The target is 50S ribosomal protein L25 from Buchnera aphidicola: MITLNAIQRYNCGTGYSRRLRKIYHQLPGIIYGVNLIKKPLLISLIHDKVFYLQEKNEFYSEDLLLIVNKNKFFVRVKEIQRHAFKLNILHIDFISIKI

The starting nanobody, numbered sequentially along its chain: EVQLVESGGGLVQAGGSLRLSCAASGRTISGFAMGWFRQAPGKERTFVARIIANGSRTYYADSVKGRFTISRDNAKNTVYLQMNSLKPEDTAIYYCAALDLESVSNEFQYWGQGTQVTVSS

Structure prediction before any mutation:
Amino acid sequence: MITLNAIQRYNCGTGYSRRLRKIYHQLPGIIYGVNLIKKPLLISLIHDKVFYLQEKNEFYSEDLLLIVNKNKFFVRVKEIQRHAFKLNILHIDFISIKI
Amino acid sequence: EVQLVESGGGLVQAGGSLRLSCAASGRTISGFAMGWFRQAPGKERTFVARIIANGSRTYYADSVKGRFTISRDNAKNTVYLQMNSLKPEDTAIYYCAALDLESVSNEFQYWGQGTQVTVSS
């Protein structure tokens, strides 16, 4: 099962310094869920990992595990927004599934 | 497990060039982001350059942009740093690093032992 560490976004202060953010480009994302319809979870991921994984069929066809700080979320990719010519990922959304 | 061994360091005059190599073994680097870091005496290790797994995108510290070029040859399991227009401020131990893109770790996990680069004025 593909597993990703994510950090919950709090608008600022994600736990990385500004310098480290240049090293590890962050990718904003959202987890939507049946129980989170009114309050989706805002997250940050490492862009290079998602950029690599997006080439794998199982990234889209199978359940994923997101570890957000200490909490586990089983999800599916809902949507990816990309820059048209450079294929950089601008935003990624997930939908939470029941365990 | 991947092991990284840097080579190509040495003494060079300011304005000169060096090409560093990082040979990887144990695993192929095709699933890794690769990077170069450097550490001057008494200072923290700092970011120099990073290249994504397929080599199509590269990233540089502001202090080296336009002078340094990171590249990779996945068939040879090797990463390179071409350093041009070298300055005394570039004097440091240069480390190759690898980030496993399928692991849970968000930071570079594997490091070489480093190669010394000394730029004389």

All structures and mutation effects here are computed, with none measured by experiment.

The binder with S30→Y + V104→A + S105→Q is predicted to be a far weaker hit than the starting design, which remains the incumbent. In CDR3, V104 rests against target T3, while the backbones of V104 and S105 hydrogen-bond to target N5 and K49, respectively. S30 in CDR1 only grazes target Y52. The variant has no reliable pose, so lost valine packing is just one possible cause.

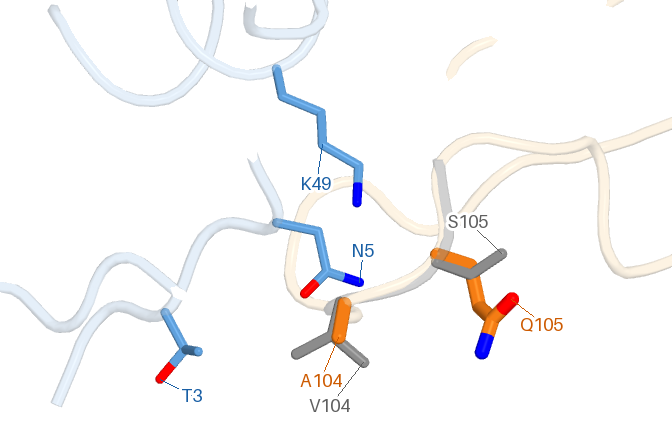
V104→A + S105→Q overlaid on the earlier pose near target T3, N5 and K49, with old side chains gray, new ones orange and target residues blue. The close-ups each come from a single predicted structure, whose polar contacts are dashed; the text goes by what most predictions agree on, which may be fewer bonds.

R50→K + L101→P + E102→Q is predicted to destabilize the complex greatly. R50 in CDR2 bonds to the backbone of target I23 and pairs with target D48. In CDR3, L101 lies against the target helix at D48, K49 and Y52, and E102 engages target Y52 and K56. No credible pose emerges. Lysine may fall short, proline may distort the loop, and glutamine cannot keep the K56 salt bridge.

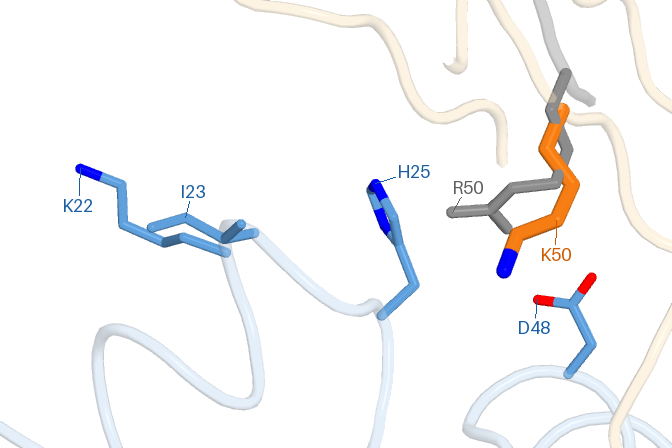
R50→K beside target K22, I23, H25 and D48.

The D100→W + E107→Y variant is expected to bind far less tightly than the incumbent. These CDR3 acids make only glancing contact, D100 with target K49 and E107 with target Y16 and Y24. The variant cannot be placed confidently, perhaps because bulky rings replace negative charges facing a basic target.

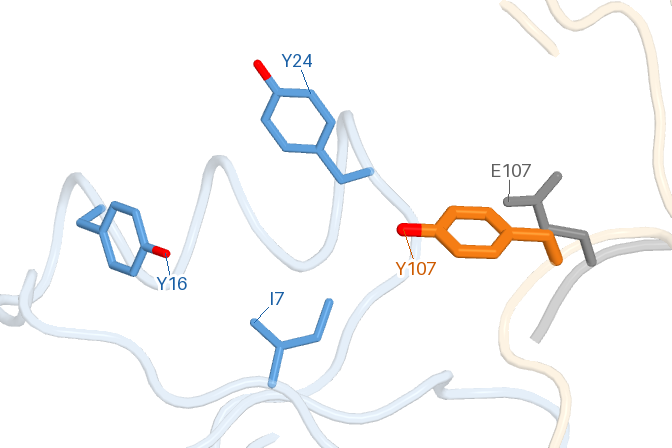
E107→Y near target I7, Y16 and Y24.

With L101→F + S105→L, predicted binding is much poorer. Both positions meet target K49, L101 by packing and S105 through its backbone. The pose becomes uncertain, suggesting that larger side chains crowd CDR3 against the helix.

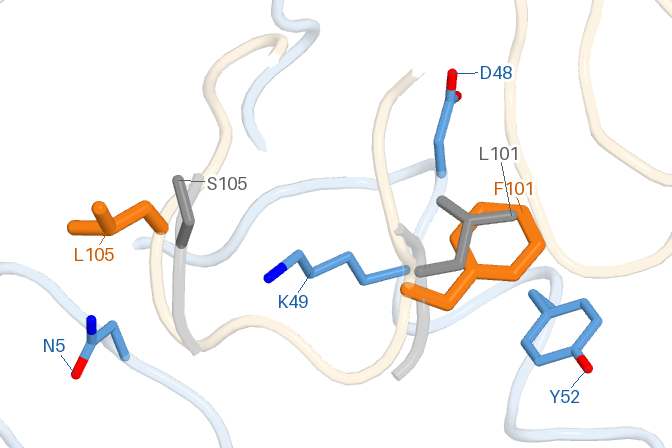
L101→F + S105→L overlaid on the earlier pose, with target N5, D48, K49 and Y52.

The design with A53→S + E107→D is modelled as a hit comparable to the incumbent and is not adopted. The shorter D107 forms a salt bridge with target R19 and a hydrogen bond to target Y24, which also bonds to the backbone of binder N106. In CDR2, serine gives up most of alanine's packing on target Y52, so gains and losses may cancel.

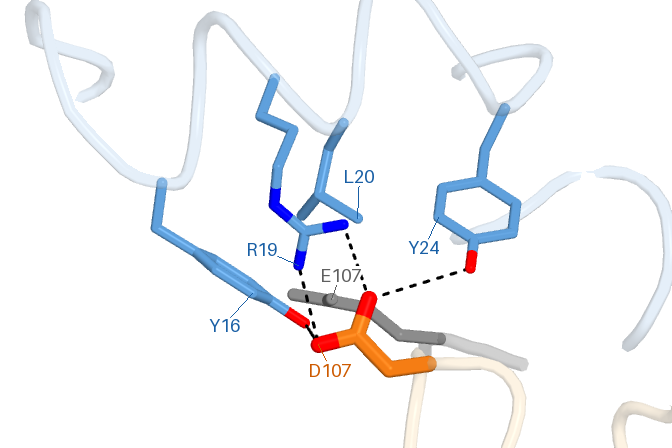
E107→D among target Y16, R19, L20 and Y24.

The computed outcome of S103→L + F108→Y is a much less stable complex. In the incumbent's CDR3, the S103 backbone bonds to target K49, and F108 meets target Y24 through packing and a backbone hydrogen bond. Leucine's bulk or tyrosine's hydroxyl may fit badly, but there is no dependable pose to check.

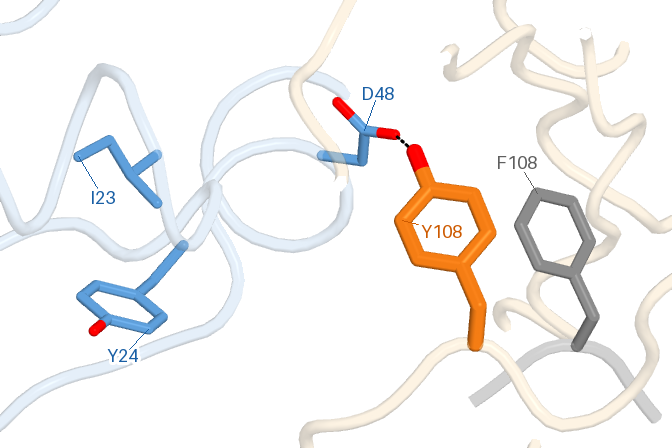
F108→Y beside target I23, Y24 and D48.

The S30→R + A33→L variant is predicted to bind more tightly and becomes the incumbent. In CDR1, A33 hardly reaches target D48, whereas leucine packs against both D48 and target Y24. R30, like serine, only brushes target Y52. Binder E102 gains packing on target K56, while L101 loses it on D48. Leucine filling a gap is the likelier explanation, though neither mutation is tested alone.

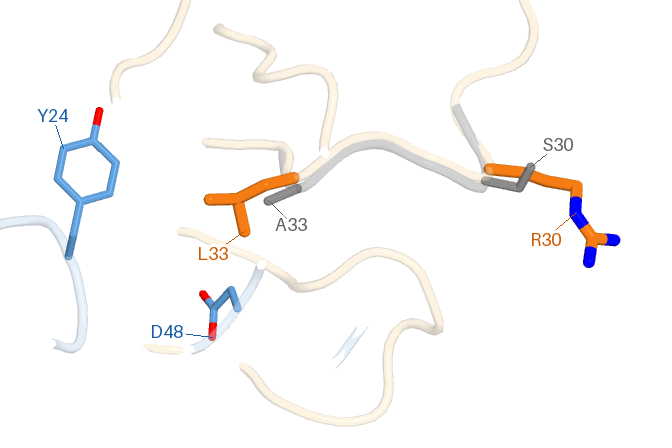
S30→R + A33→L, with target Y24 and D48.

If R30→I + S103→T is made, binding is expected to be poorer. I30 loses the faint contact with target Y52, while T103 keeps the backbone bond to target K49. Binder L99 gains packing on target Y24, but L33 slips off target D48 and E107 off target L20. These indirect losses may explain the decline.

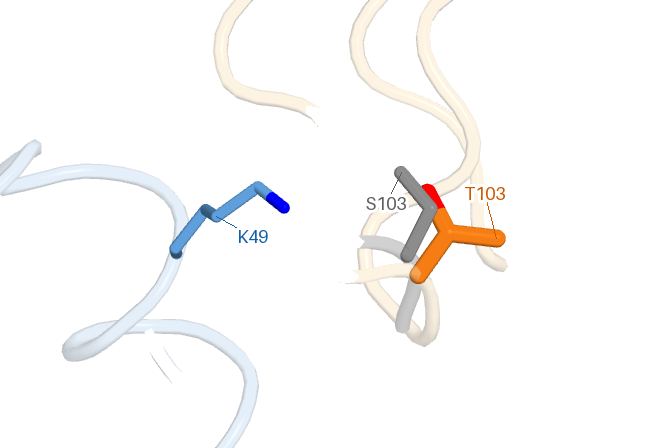
S103→T beside target K49.

The binder with S56→A + Y59→F is a comparable hit in the predictions, so the incumbent stays. Both CDR2 residues are marginal in this pose. Position 56 loses a light touch on target F51, and position 59 trades glancing contacts with target H25 and D48 for one with target K22. Neither hydroxyl appears essential here.

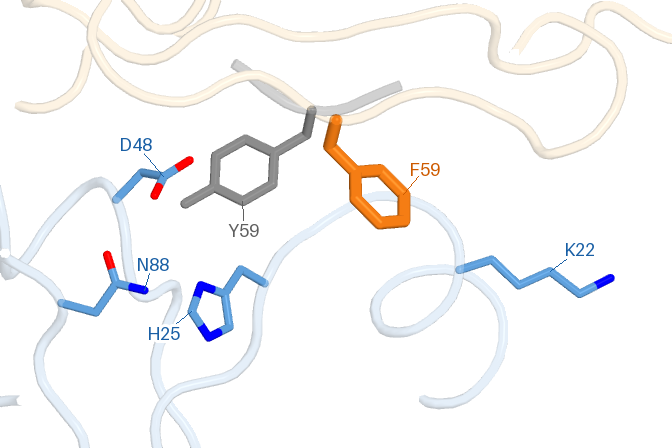
Y59→F near target K22, H25, D48 and N88.

L33→F + I52→V + N54→D sharply destabilizes the modelled complex. L33 sits against target Y24 and D48, I52 in CDR2 against target D48 and F51, and N54 just reaches F51. No trustworthy pose remains. Phenylalanine may overfill its space, valine may leave a gap, or the new acid may be unwelcome beside this helix.

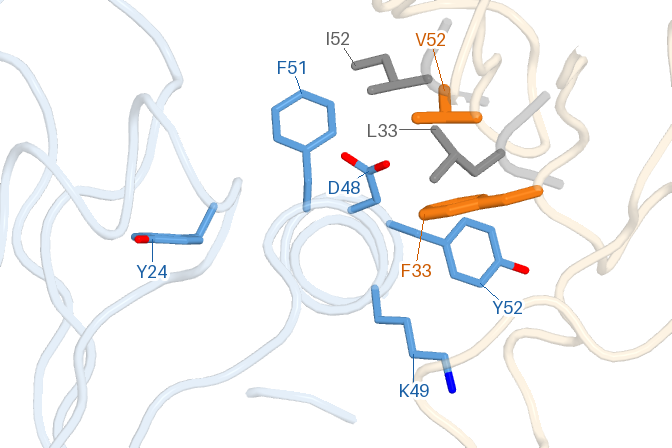
L33→F + I52→V, with target Y24, D48, K49, F51 and Y52.

The L101→M + S103→E + E107→P variant is computed to bind far less tightly. The original residues supply packing on target K49 and Y52, a backbone bond to K49, and packing on target L20, respectively. The variant's placement is unresolved. Proline could reshape CDR3, but the other mutations may contribute as much.

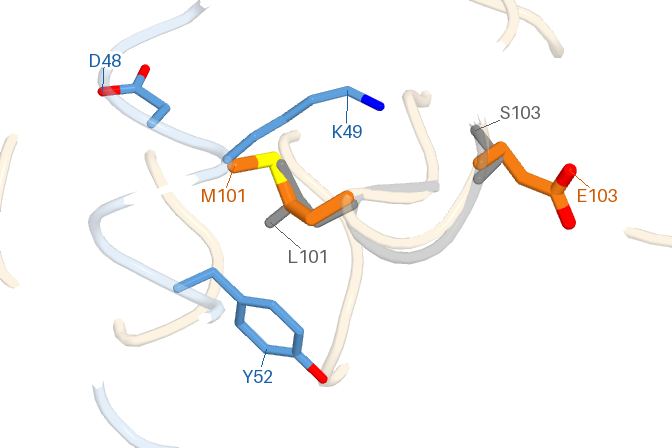
L101→M + S103→E overlaid on the earlier pose near target D48, K49 and Y52.

With G31→N + L101→F, expected binding is again much poorer. G31 in CDR1 skims target Y52, which L101 packs against along with target K49. Both designs containing F101 lack a convincing pose, hinting that a ring fits poorly here, although each carries another mutation.

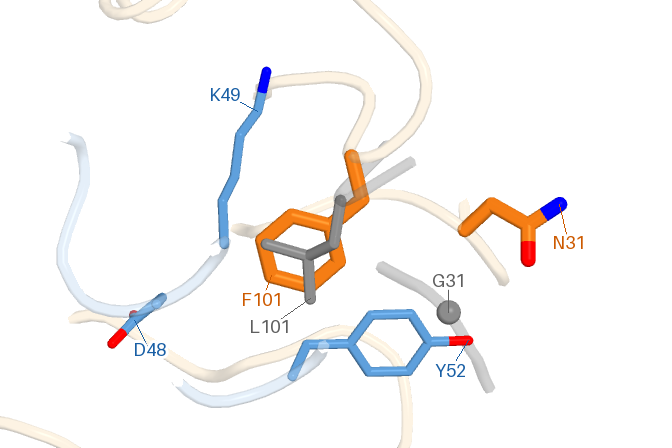
G31→N + L101→F beside target D48, K49 and Y52.

The design with R50→H + G55→K + N106→D is a stronger predicted hit and becomes the incumbent. H50 gives up the salt bridge to target D48 but keeps the bond to the target I23 backbone and adds packing there. Where glycine had no stable contact, K55 in CDR2 lies on target F51 and pairs with target E55.

In CDR3, D106 keeps asparagine's packing on target I46 and trades a bond to the target N5 backbone for packing on target N5 and L20. It also hydrogen-bonds to target Y16 and, through its backbone, Y24, and forms a salt bridge with target K49. An acid seems well matched to this site, though the mutations share the credit. Elsewhere, binder Y59 and L99 gain packing, while A53, E107 and F108 lose contacts.

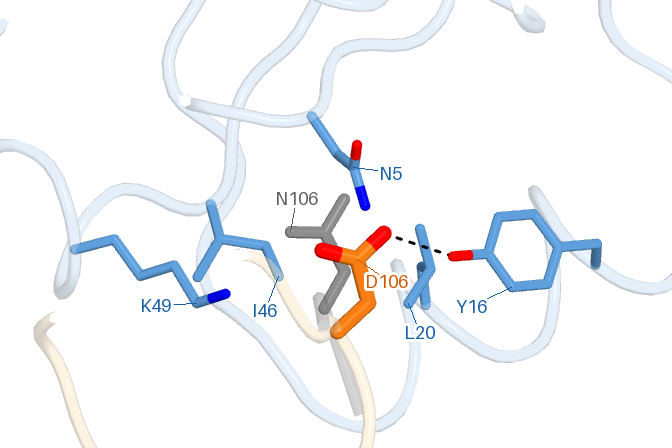
N106→D among target N5, Y16, L20, I46 and K49.

I52→L + S56→G is predicted to stabilize the complex further and is carried forward. L52 retains packing on target F51 but leaves target D48, and position 56 has no lasting contact before or after. Binder E107 gains a salt bridge with target R19. The local contacts do not explain the gain, though glycine may let CDR2 settle differently.

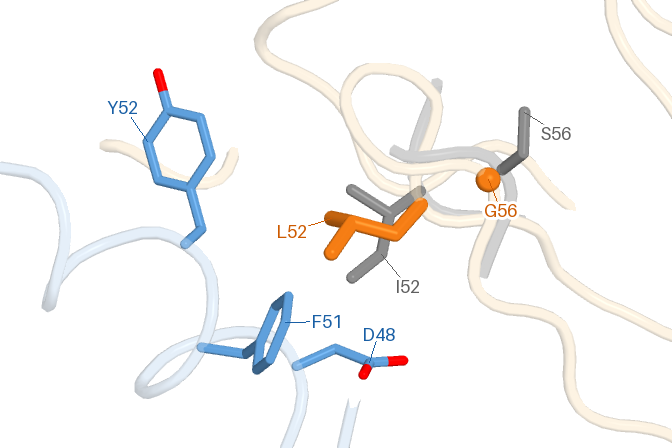
I52→L + S56→G near target D48, F51 and Y52.

The S103→K + F108→H variant is expected to bind far less tightly than the incumbent. It has no well-defined pose. Lysine may be repelled by target K49, to which the S103 backbone bonds, and the more polar histidine may pack less well than phenylalanine on target Y24.

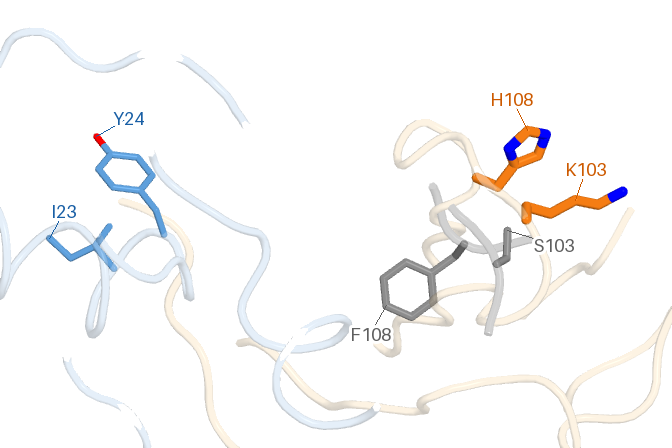
S103→K + F108→H, with target I23 and Y24.

If H50→V + V104→Y is made, predicted binding is much poorer. Valine cannot reproduce histidine's side-chain bond to the target I23 backbone. Tyrosine may be too large where V104 touches target T3 and bonds through its backbone to target N5 and K49. Without a reliable pose, either cause remains conjecture.

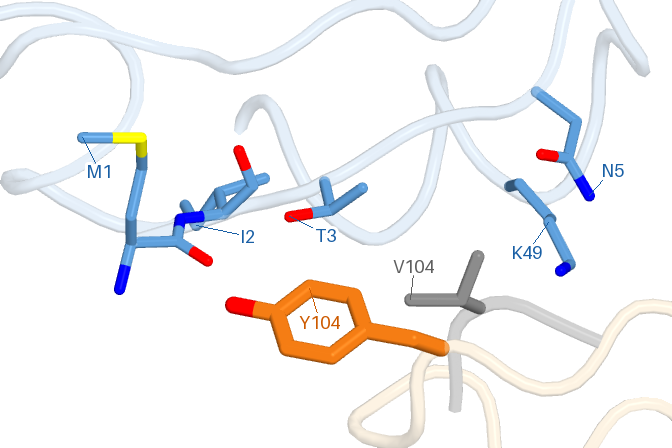
V104→Y overlaid on the earlier pose near target T3, N5 and K49.

The binder with H50→R + D106→N is modelled as a weaker hit and is not kept. R50 recovers its salt bridge with target D48, but N106 loses aspartate's bonds to target Y16, Y24 and K49. Binder Y59 also leaves target I23, and V104 loses its backbone bond to K49. Since K55 stays, this reversal supports H50 and D106 as a pair without separating them.

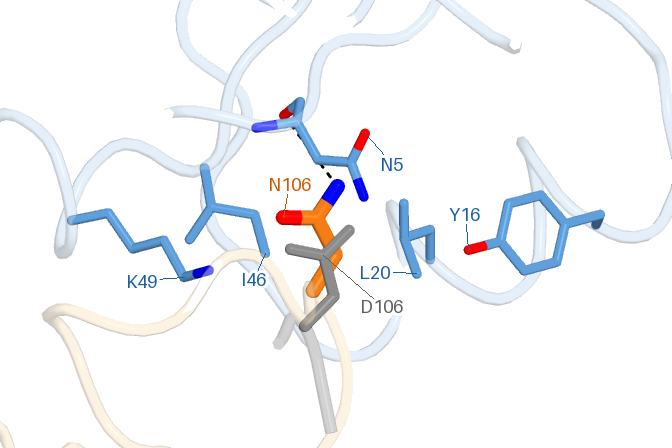
D106→N among target N5, Y16, L20, I46 and K49.

The best design carries S30→R + A33→L + R50→H + I52→L + G55→K + S56→G + N106→D. It has a confidently modelled interface and is predicted to bind far better than the start.

Its sequence: EVQLVESGGGLVQAGGSLRLSCAASGRTIRGFLMGWFRQAPGKERTFVAHILANKGRTYYADSVKGRFTISRDNAKNTVYLQMNSLKPEDTAIYYCAALDLESVSDEFQYWGQGTQVTVSS

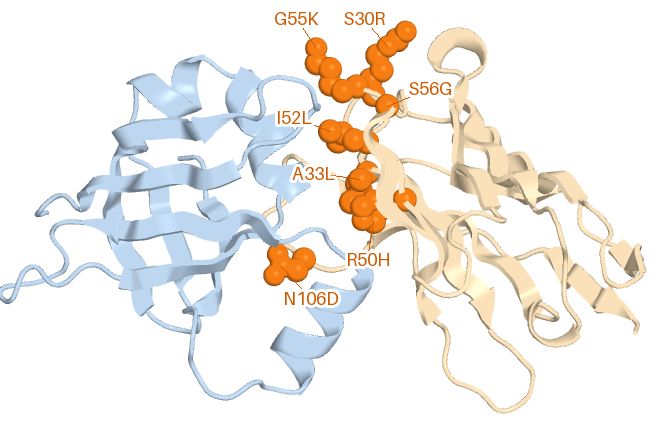
The final complex, with the target pale blue, the binder pale orange and side chains that differ from the start as orange spheres.

The predictions favor a CDR3 whose backbone at 103 to 105 hydrogen-bonds to target K49 and N5, with compact serine, valine and serine side chains. Acids flank this stretch, with E102 facing target K56, D106 facing target K49 and Y16, and E107 facing target R19.

They also favor leucine-sized packing at 33 against target Y24 and D48, at 52 against target F51, and at 101 against target K49 and Y52. The rings of binder F47, H50, Y59 and F108 cover target I23 and Y24. Long basic side chains complete the interface, with K55 on target F51 and R57 bonding to target H25, H47, D48 and N88.

They disfavor designs with larger residues at 103 to 105, proline in CDR3, or replacements for L101 or F108. All of these come from combined mutations, so no single substitution is shown to be harmful on its own.